# Editing an antibody against a thioredoxin family protein

The target, a Bacteroidota thioredoxin family protein: MNWLELNSESELSEIEKISFAHPVVVFKHSTRCPVSVFAKKTFEREWKMPQDEFPVYLLDLLSFRSVSNAVAEKFNVIHQSPQLIVLQNGKVIYAESHEAISANDAAKAASATVS

The starting antibody Fv: VH: QVQLVQSGAEVKKPGSSVKVSCKASGGTSRIYLIGWVRQAPGQGLEWVGSVVPSFGITNYARKFQGRVTITADKSSNIAYMELTSLRFEDTAVYYCARGNFKLGKSDDEYSYTGLAVWGQGTTVTVSS VL: QSALTQPPSASGSPGQSVTISCTGTYNDFEIPNFISWYQQHAGKVPKLMIFEASKRPSGVPDRFSGSKSGNTASLTVSGLQAEDEADYYCSSFNYELITWVFGGGTKLTVL

Co-folded model of the target and the binder:
């Protein structure tokens, strides 16, 4: 899996713009949280969608707390960690956290909007 | 409080398989690990592998890859360790142990309790 | 396989302090939240003594303490008592391999 890095608040406008052409995945990850490590590993194992059609961003929320806060504010999603978010047309179409994160459900949500 | 009860002792021939069960009773964390640790006579503790049922994550020590399968049935709270192609060197006590993950001071952190709860052990003897 | 190195034995007299080392790699200790220590008396099941490198579970005396510096974790047993005679094992999670590892164990003798 080739993660795109989400390291600055200025990238959020571009991510929103991209979401009008492709569903965009944002994974909020804490490198010191065992649950986040397991969730990221499970997601990597189960995610089967082509990354050129479904960009997948990794947000290291310990290093980029302000970016994480900006995601929650800009897209009106309550922060959780770990959290997987799928954006389309500037809106959240999937959000789950911890053990509830499902690559299959996220892919279904993204595919239901790309016909 | 969690208790772990393992299946009884087994005597097996070389080349056969053994499947040890580990049933949890009492307390429930949302996210937990069931680990398998063995100890041959007069030897130290050796990691075999684990499962984290809520994520479907297994890991196996390199020494056991290809011969061990660890599974968990969340509905019955039973974990299993199956070891195939048994050798004389597999003679050991096999322990299951449970570690819990809990949220730390913020929702960005979980802590790991270590292997706080241990089963009584299952003696597996491989002899001809 | 033991990825963590412990001395095979350690000893001390009653009332003294003993420190047991556990040396690994950066990948063994990158996430200190997984570092734990276990005590095993002969014929008994192991008991958790330290988790998250330095925390004690309820019921473990404060004369057992843990620390980590670089790629070495340490268990210190102060005020040694005869009952502290046991085998001691460190364990950690290797982030690269996504697996737990154990040290080879240290036999602590109280003289």
């Amino acid at each position: 899996m080739n993660w795109l890095e989400l390291n600055s608040e200025s990238e959020l406008s571009e991510i929103e713009k991209i979401s009008f052409a492709h569903p965009v995945v944002v994974f909020k990850h804490s490198t010191r949280c065992p649950v986040s490590v397991f969730a990221k590993k499970t997601f990597e194992r189960e995610w089967k969608m082509p990354q050129d059609e479904f960009p997948v961003y990794l947000l290291d929320l310990l290093s980029f707390r302000s970016v994480s806060n900006a995601v929650a504010e800009k897209f009106n999603v309550i922060h959780q960690s770990p959290q997987l978010i799928v954006l389309q047309n500037g809106k959240v179409i999937y959000a789950e956290s911890h053990e509830a994160i499902s690559a299959n459900d996220a892919a279904k949500a993204a595919s239901a909007t790309v016909s | 409080q969690v208790q772990l009860v393992q299946s009884g002792a087994e005597v097996k021939k070389p080349g056969s398989s053994v499947k040890v069960s580990c049933k949890a009773s009492g307390g429930t964390s949302r996210i937990y690990l069931i680990g398998w640790v063995r100890q041959a006579p007069g030897q130290g503790l050796e990691w075999v592998g684990s499962v984290v049922p809520s994520f479907g994550i297994t890991n196996y020590a390199r020494k056991f890859q290809g011969r061990v399968t660890i599974t968990a049935d969340k509905s019955s709270n039973i974990a299993y360790m199956e070891l195939t192609s048994l050798r004389f060197e597999d003679t050991a006590v096999y322990y299951c142990a449970r570690g819990n993950f809990k949220l730390g001071k913020s929702d960005d952190e979980y802590s790991y309790t270590g292997l706080a709860v241990w089963g009584q052990g299952t003696t597996v003897t491989v002899s001809s | 396989q033991s990825a963590l190195t412990q001395p095979p034995s350690a000893s001390g007299s009653p009332g003294q302090s003993v420190t047991i080392s556990c040396t690994g790699t950066y990948n063994d200790f990158e996430i200190p939240n997984f570092i734990s220590w276990y005590q095993q008396h002969a014929g008994k099941v192991p008991k958790l003594m330290i988790f998250e490198a330095s925390k004690r579970p309820s019921g473990v005396p404060d004369r057992f303490s843990g620390s980590k510096s670089g790629n070495t974790a340490s268990l210190t047993v102060s005020g040694l008592q005869a009952e502290d005679e046991a085998d001691y094992y460190c364990s950690s999670f290797n982030y690269e391999l996504i697996t737990w590892v154990f040290g080879g164990g240290t036999k602590l003798t109280v003289l």

The site centres on helical target residues Pro34, Val35, Phe38 and Arg45, with Arg32, Arg65, His98 and Glu99 around them. Numbering is sequential along each chain. Each candidate is compared with the parent, the best design so far. All structures and outcomes are computed, with no experimental confirmation.

## 1. Heavy G56D and T58V

In CDR-H2, Gly56 hydrogen-bonds through its backbone to target Arg45, while Thr58 has no steady contact. Predicted binding surpasses the parent's, and both edits carry forward. Asp56 keeps the hydrogen bond and adds a salt bridge to Arg45; Val58 stays off the target. Charge pairing may help, but neither edit is tested alone.

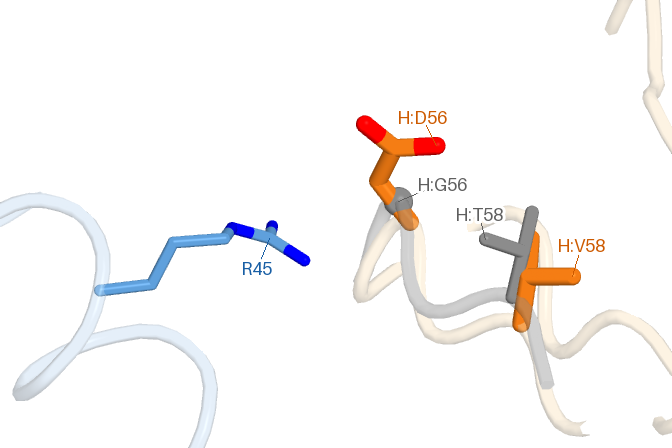
Heavy G56D and T58V near target Arg45, with old side chains gray, new ones orange and target residues blue. The close-ups each come from a single predicted structure, whose polar contacts are dashed; some don't hold up in repeat predictions, and the text doesn't count them.

## 2. Heavy F101V and D108F

In CDR-H3, Phe101 rests against target Val35 and Phe38, and Asp108 pairs with target Arg65. With these edits, the antibody is expected to bind far less tightly. No reliable complex emerges, so lost aromatic packing and lost charge are only possible causes.

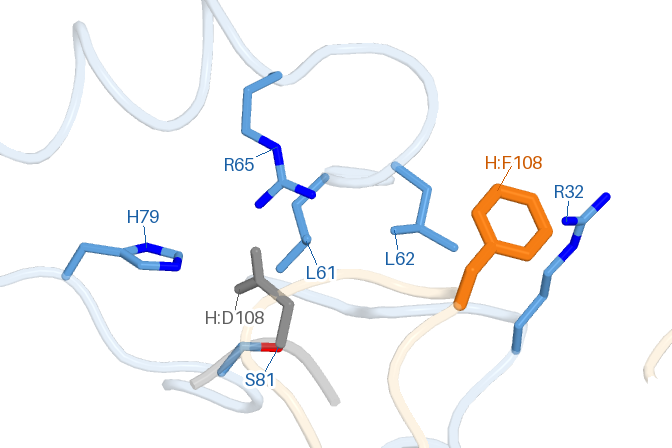
Heavy D108F, overlaid on the parent's pose, near target Leu61, Arg65 and His79.

## 3. Heavy D108E

This edit lengthens the acid facing target Arg65. It is predicted to make the antibody neither a tighter nor a looser binder, so the parent stays. Glu108 keeps the salt bridge, suggesting that either length serves.

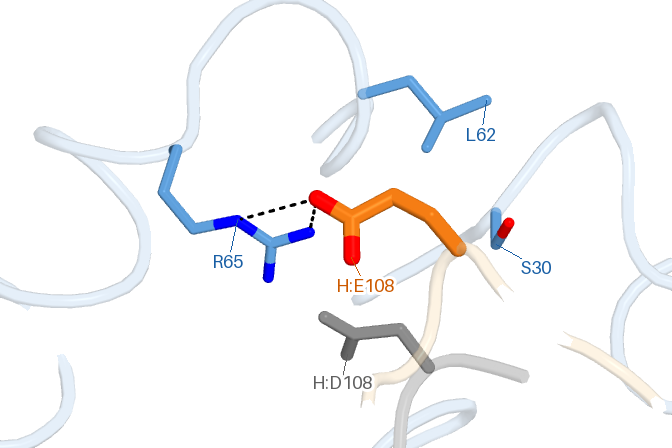
Heavy D108E near target Leu62 and Arg65, with the parent overlaid on the new pose.

## 4. Heavy Y110W

Tyr110 in CDR-H3 lies against target Cys33, Val35 and His98. The predicted effect of Y110W is stronger binding, making this the new parent. Trp110 hydrogen-bonds to the target's Arg32 backbone and covers Cys33 and Pro34. Heavy Phe101 gains target Pro34 and heavy Leu103 gains target Val35, so the benefit may come from the loop resettling.

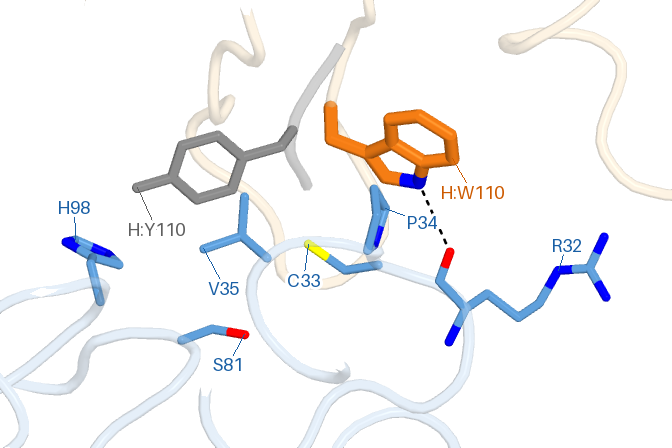
Heavy Y110W near target Arg32, Cys33, Pro34 and Val35.

## 5. Heavy L103E

Leu103 in CDR-H3 contacts target Val35 and His98. Predicted binding deteriorates after L103E. Glu103 only grazes His98, heavy Trp110 loses its hydrogen bond, and heavy Asp107 leaves target Ser30 and Leu61. A charge probably suits this partly nonpolar patch poorly.

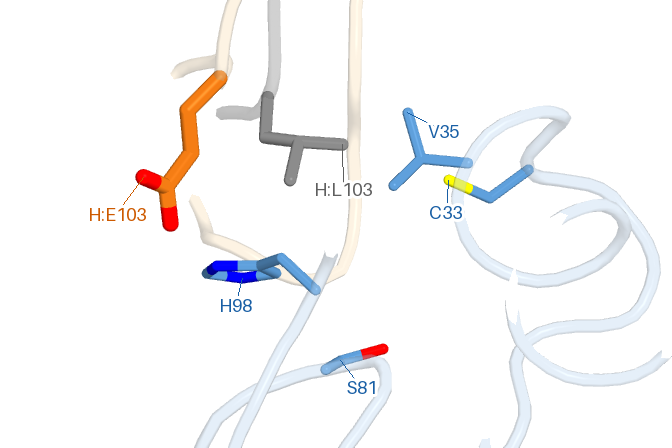
Heavy L103E near target Val35 and His98.

## 6. Heavy I31V and V52Y

Ile31 in CDR-H1 touches target Val35 and Glu99, and Val52 in CDR-H2 meets target Phe38. The modeled complex suggests that the pair loosens binding greatly. Val31 keeps only Val35, while Tyr52 still meets Phe38. Shorter reach or crowding could be responsible, though the contacts hardly explain so large a loss.

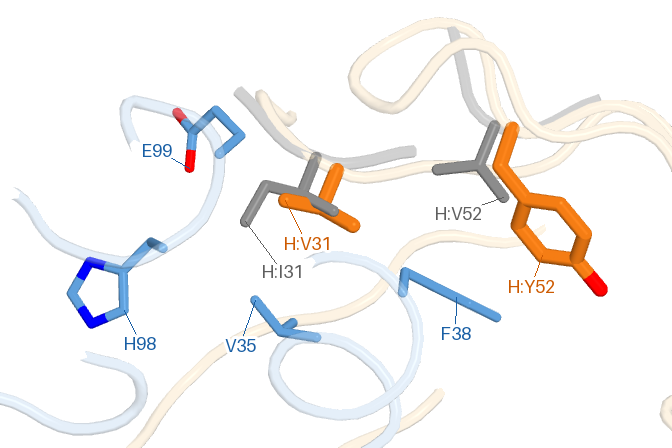
Heavy I31V and V52Y near target Val35, Phe38 and Glu99.

## 7. Heavy F55W and D107T

Phe55 in CDR-H2 nestles among target Val35, Phe38, Ala39, His98 and Glu99, its backbone bonding to Thr42 and Arg45. Asp107 in CDR-H3 pairs with target Arg65, hydrogen-bonds to Ser30 and His79, and touches Leu61 and Ser81. Predicted binding trails the parent's by a wide margin.

Trp55 keeps the packing but loses the Thr42 hydrogen bond. Thr107 merely brushes the target, and heavy Leu103 disengages. Either the larger ring or the missing acid could be costly.

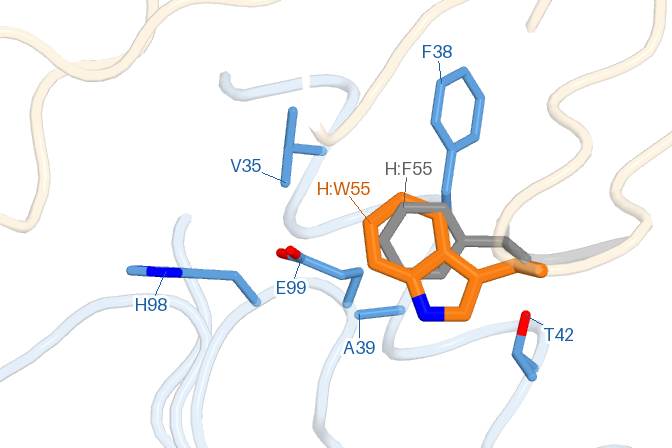
Heavy F55W near target Val35, Phe38, Thr42 and His98.

## 8. Heavy W110Y and light W100L

Heavy Trp110 engages target Arg32, Cys33 and Pro34, while light Trp100 in CDR-L3 has no steady contact in this parent. With both edits, the antibody is expected to bind more tightly, and it becomes the parent.

The restored Tyr110 lies against the same target residues. Leu100 has no steady contact either, but light Tyr95 gains target Pro34, and light Glu96 gains Val37 and Lys41. Only W100L separates this design from candidate 1, which it outranks, so the smaller side chain may let CDR-L3 settle closer.

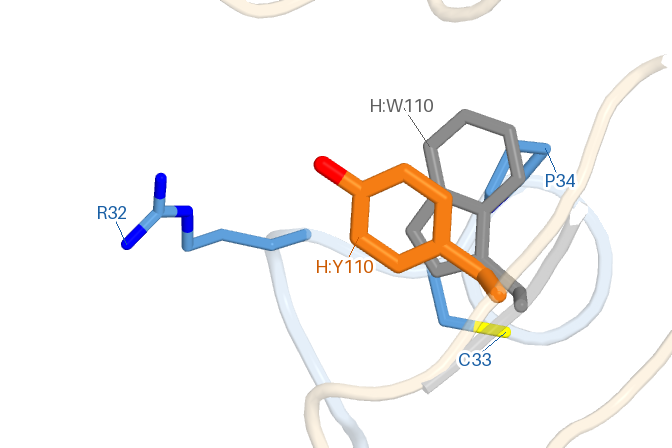
Heavy W110Y near target Arg32, Cys33 and Pro34.

## 9. Light I31L and E96Q

Ile31 in CDR-L1 touches target Arg32. Glu96 meets target Val37 and bonds through its backbone to Lys41. The edits are predicted to leave binding neither tighter nor looser, and are dropped. These contacts all persist, suggesting that the charge of Glu96 is dispensable.

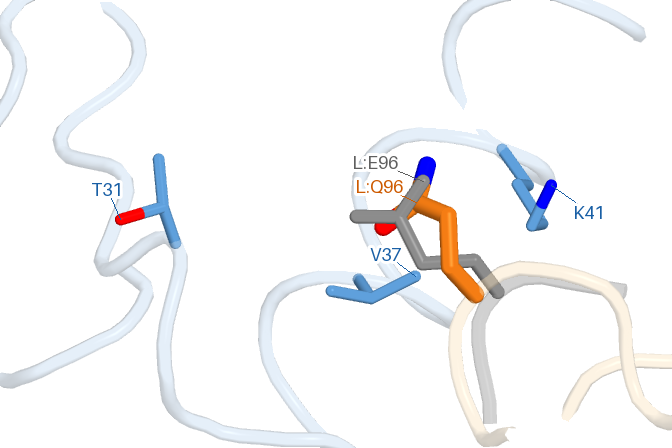
Light E96Q near target Val37 and Lys41.

## 10. Heavy D56N and F101N

In this parent, Asp56 holds target Arg45 only through its backbone, and Phe101 covers target Pro34 and Phe38. The computed effect of the edits is much weaker binding. The prediction yields no dependable placement. As in candidate 2, the Phe101 ring is gone, which casts suspicion on that loss without isolating it.

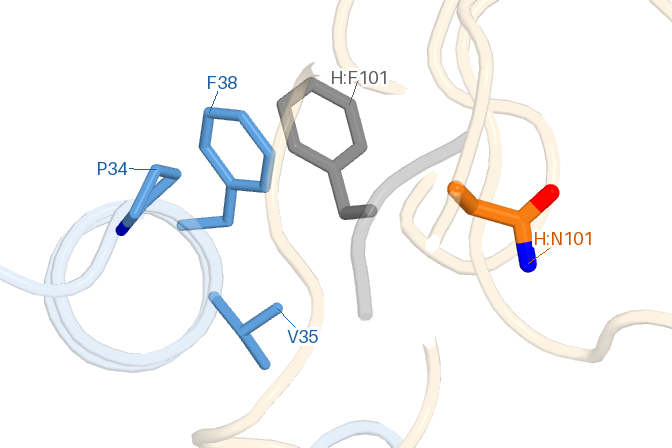
Heavy F101N, overlaid on the parent's pose, near target Pro34, Val35 and Phe38.

## 11. Heavy S54I and F55L

Ser54 touches target Glu99, beside Phe55 in its pocket between target Phe38 and His98. Predicted binding deteriorates sharply. Ile54 still touches Glu99, but Leu55 loses Val35, Ala39 and His98, and heavy Ile57 leaves target Lys41. An underfilled pocket may be part of the cause.

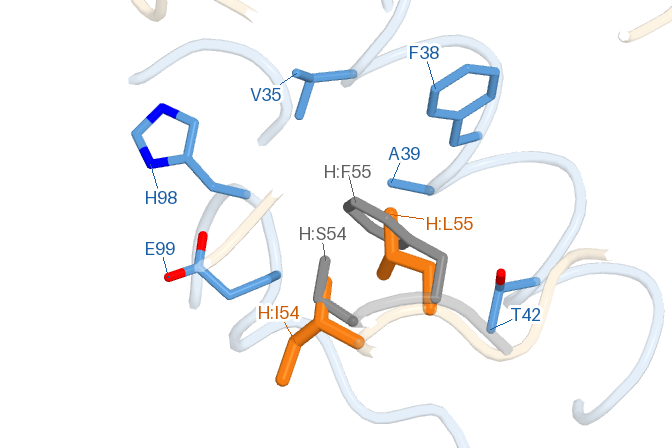
Heavy S54I and F55L near target Val35, Phe38, His98 and Glu99.

## 12. Light I31L and F34S

In CDR-L1, Ile31 meets target Arg32, and Phe34 lies against target Pro34. The modeled complex suggests that these edits loosen binding. Leu31 keeps its contact, whereas Ser34 has no steady one. Since I31L appeared harmless in candidate 9, losing the ring against proline is the likelier cause.

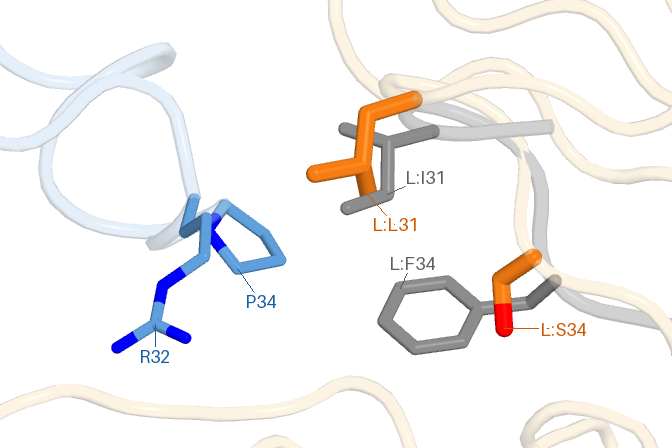
Light I31L and F34S near target Arg32 and Pro34.

## 13. Heavy F55L

Phe55, spanning target Val35, Phe38 and His98, now changes alone. Predicted binding trails the parent's. Leu55 loses Val35, His98 and the backbone bond to Arg45, and gains elsewhere, including a salt bridge from heavy Asp56 to Arg45, do not compensate. Leucine seems too small here, and the steeper fall in candidate 11 suggests that S54I added its own cost.

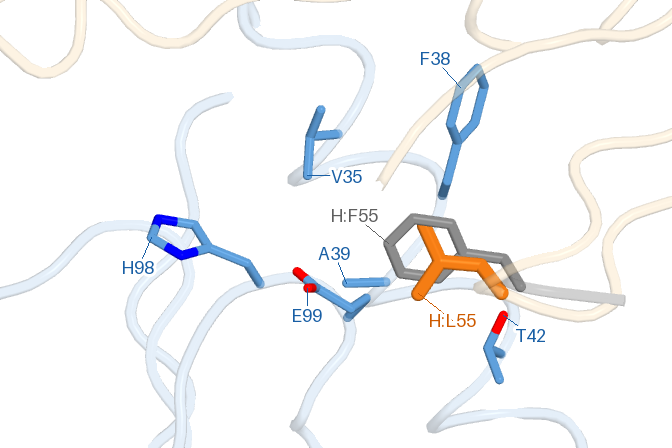
Heavy F55L near target Val35, Phe38 and His98.

## 14. Heavy D56G and L103F

Asp56 bonds through its backbone to target Arg45, and Leu103 contacts target Val35 and His98. With these edits, the antibody is expected to bind about as tightly, so the parent stays. Gly56 and Phe103 preserve those contacts. Unless the effects cancel, position 56 needs no acid here and position 103 accepts either hydrophobic residue.

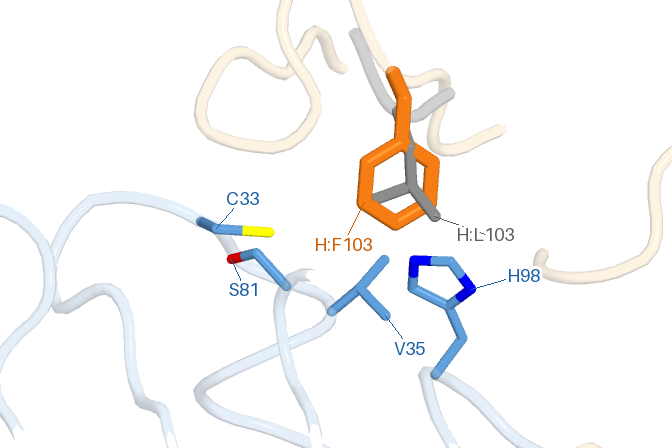
Heavy L103F near target Val35 and His98.

## What this target wants

Candidate 8, carrying heavy G56D, heavy T58V and light W100L, is the best design, predicted to bind far better than the start.

Its sequence: VH: QVQLVQSGAEVKKPGSSVKVSCKASGGTSRIYLIGWVRQAPGQGLEWVGSVVPSFDIVNYARKFQGRVTITADKSSNIAYMELTSLRFEDTAVYYCARGNFKLGKSDDEYSYTGLAVWGQGTTVTVSS VL: QSALTQPPSASGSPGQSVTISCTGTYNDFEIPNFISWYQQHAGKVPKLMIFEASKRPSGVPDRFSGSKSGNTASLTVSGLQAEDEADYYCSSFNYELITLVFGGGTKLTVL

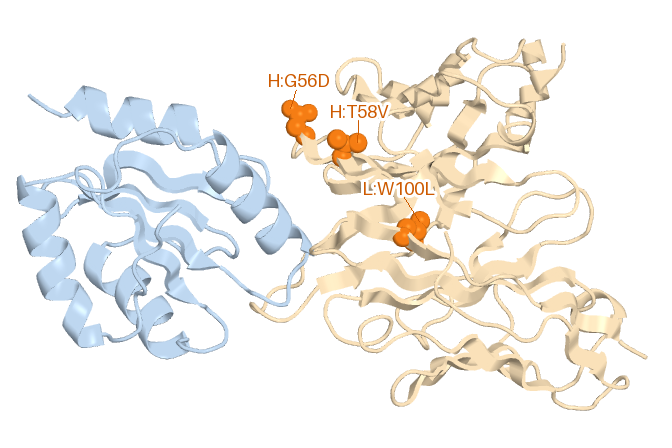
The final complex, with the target pale blue, the antibody pale orange and side chains that differ from the start as orange spheres.

The predictions favor aromatic cover over target Pro34, Val35 and Phe38: phenylalanine at heavy 55 and, less directly shown, at heavy 101 and light 34. Heavy 103 suits leucine or phenylalanine, and heavy 110 suits an aromatic beside target Cys33. Light 100 appears to prefer leucine to tryptophan, probably indirectly.

At the polar rim, the favored designs keep acids at heavy 107 and 108 facing target Arg65. Target Arg45 and Lys41 are held by the backbones of heavy 56 and light 96, where charge seems optional.

The predictions argue against shrinking the contacting phenylalanines or placing an acid at heavy 103. Extra bulk at heavy 52, 54 or 55 also looks risky, though it was tried only alongside other edits.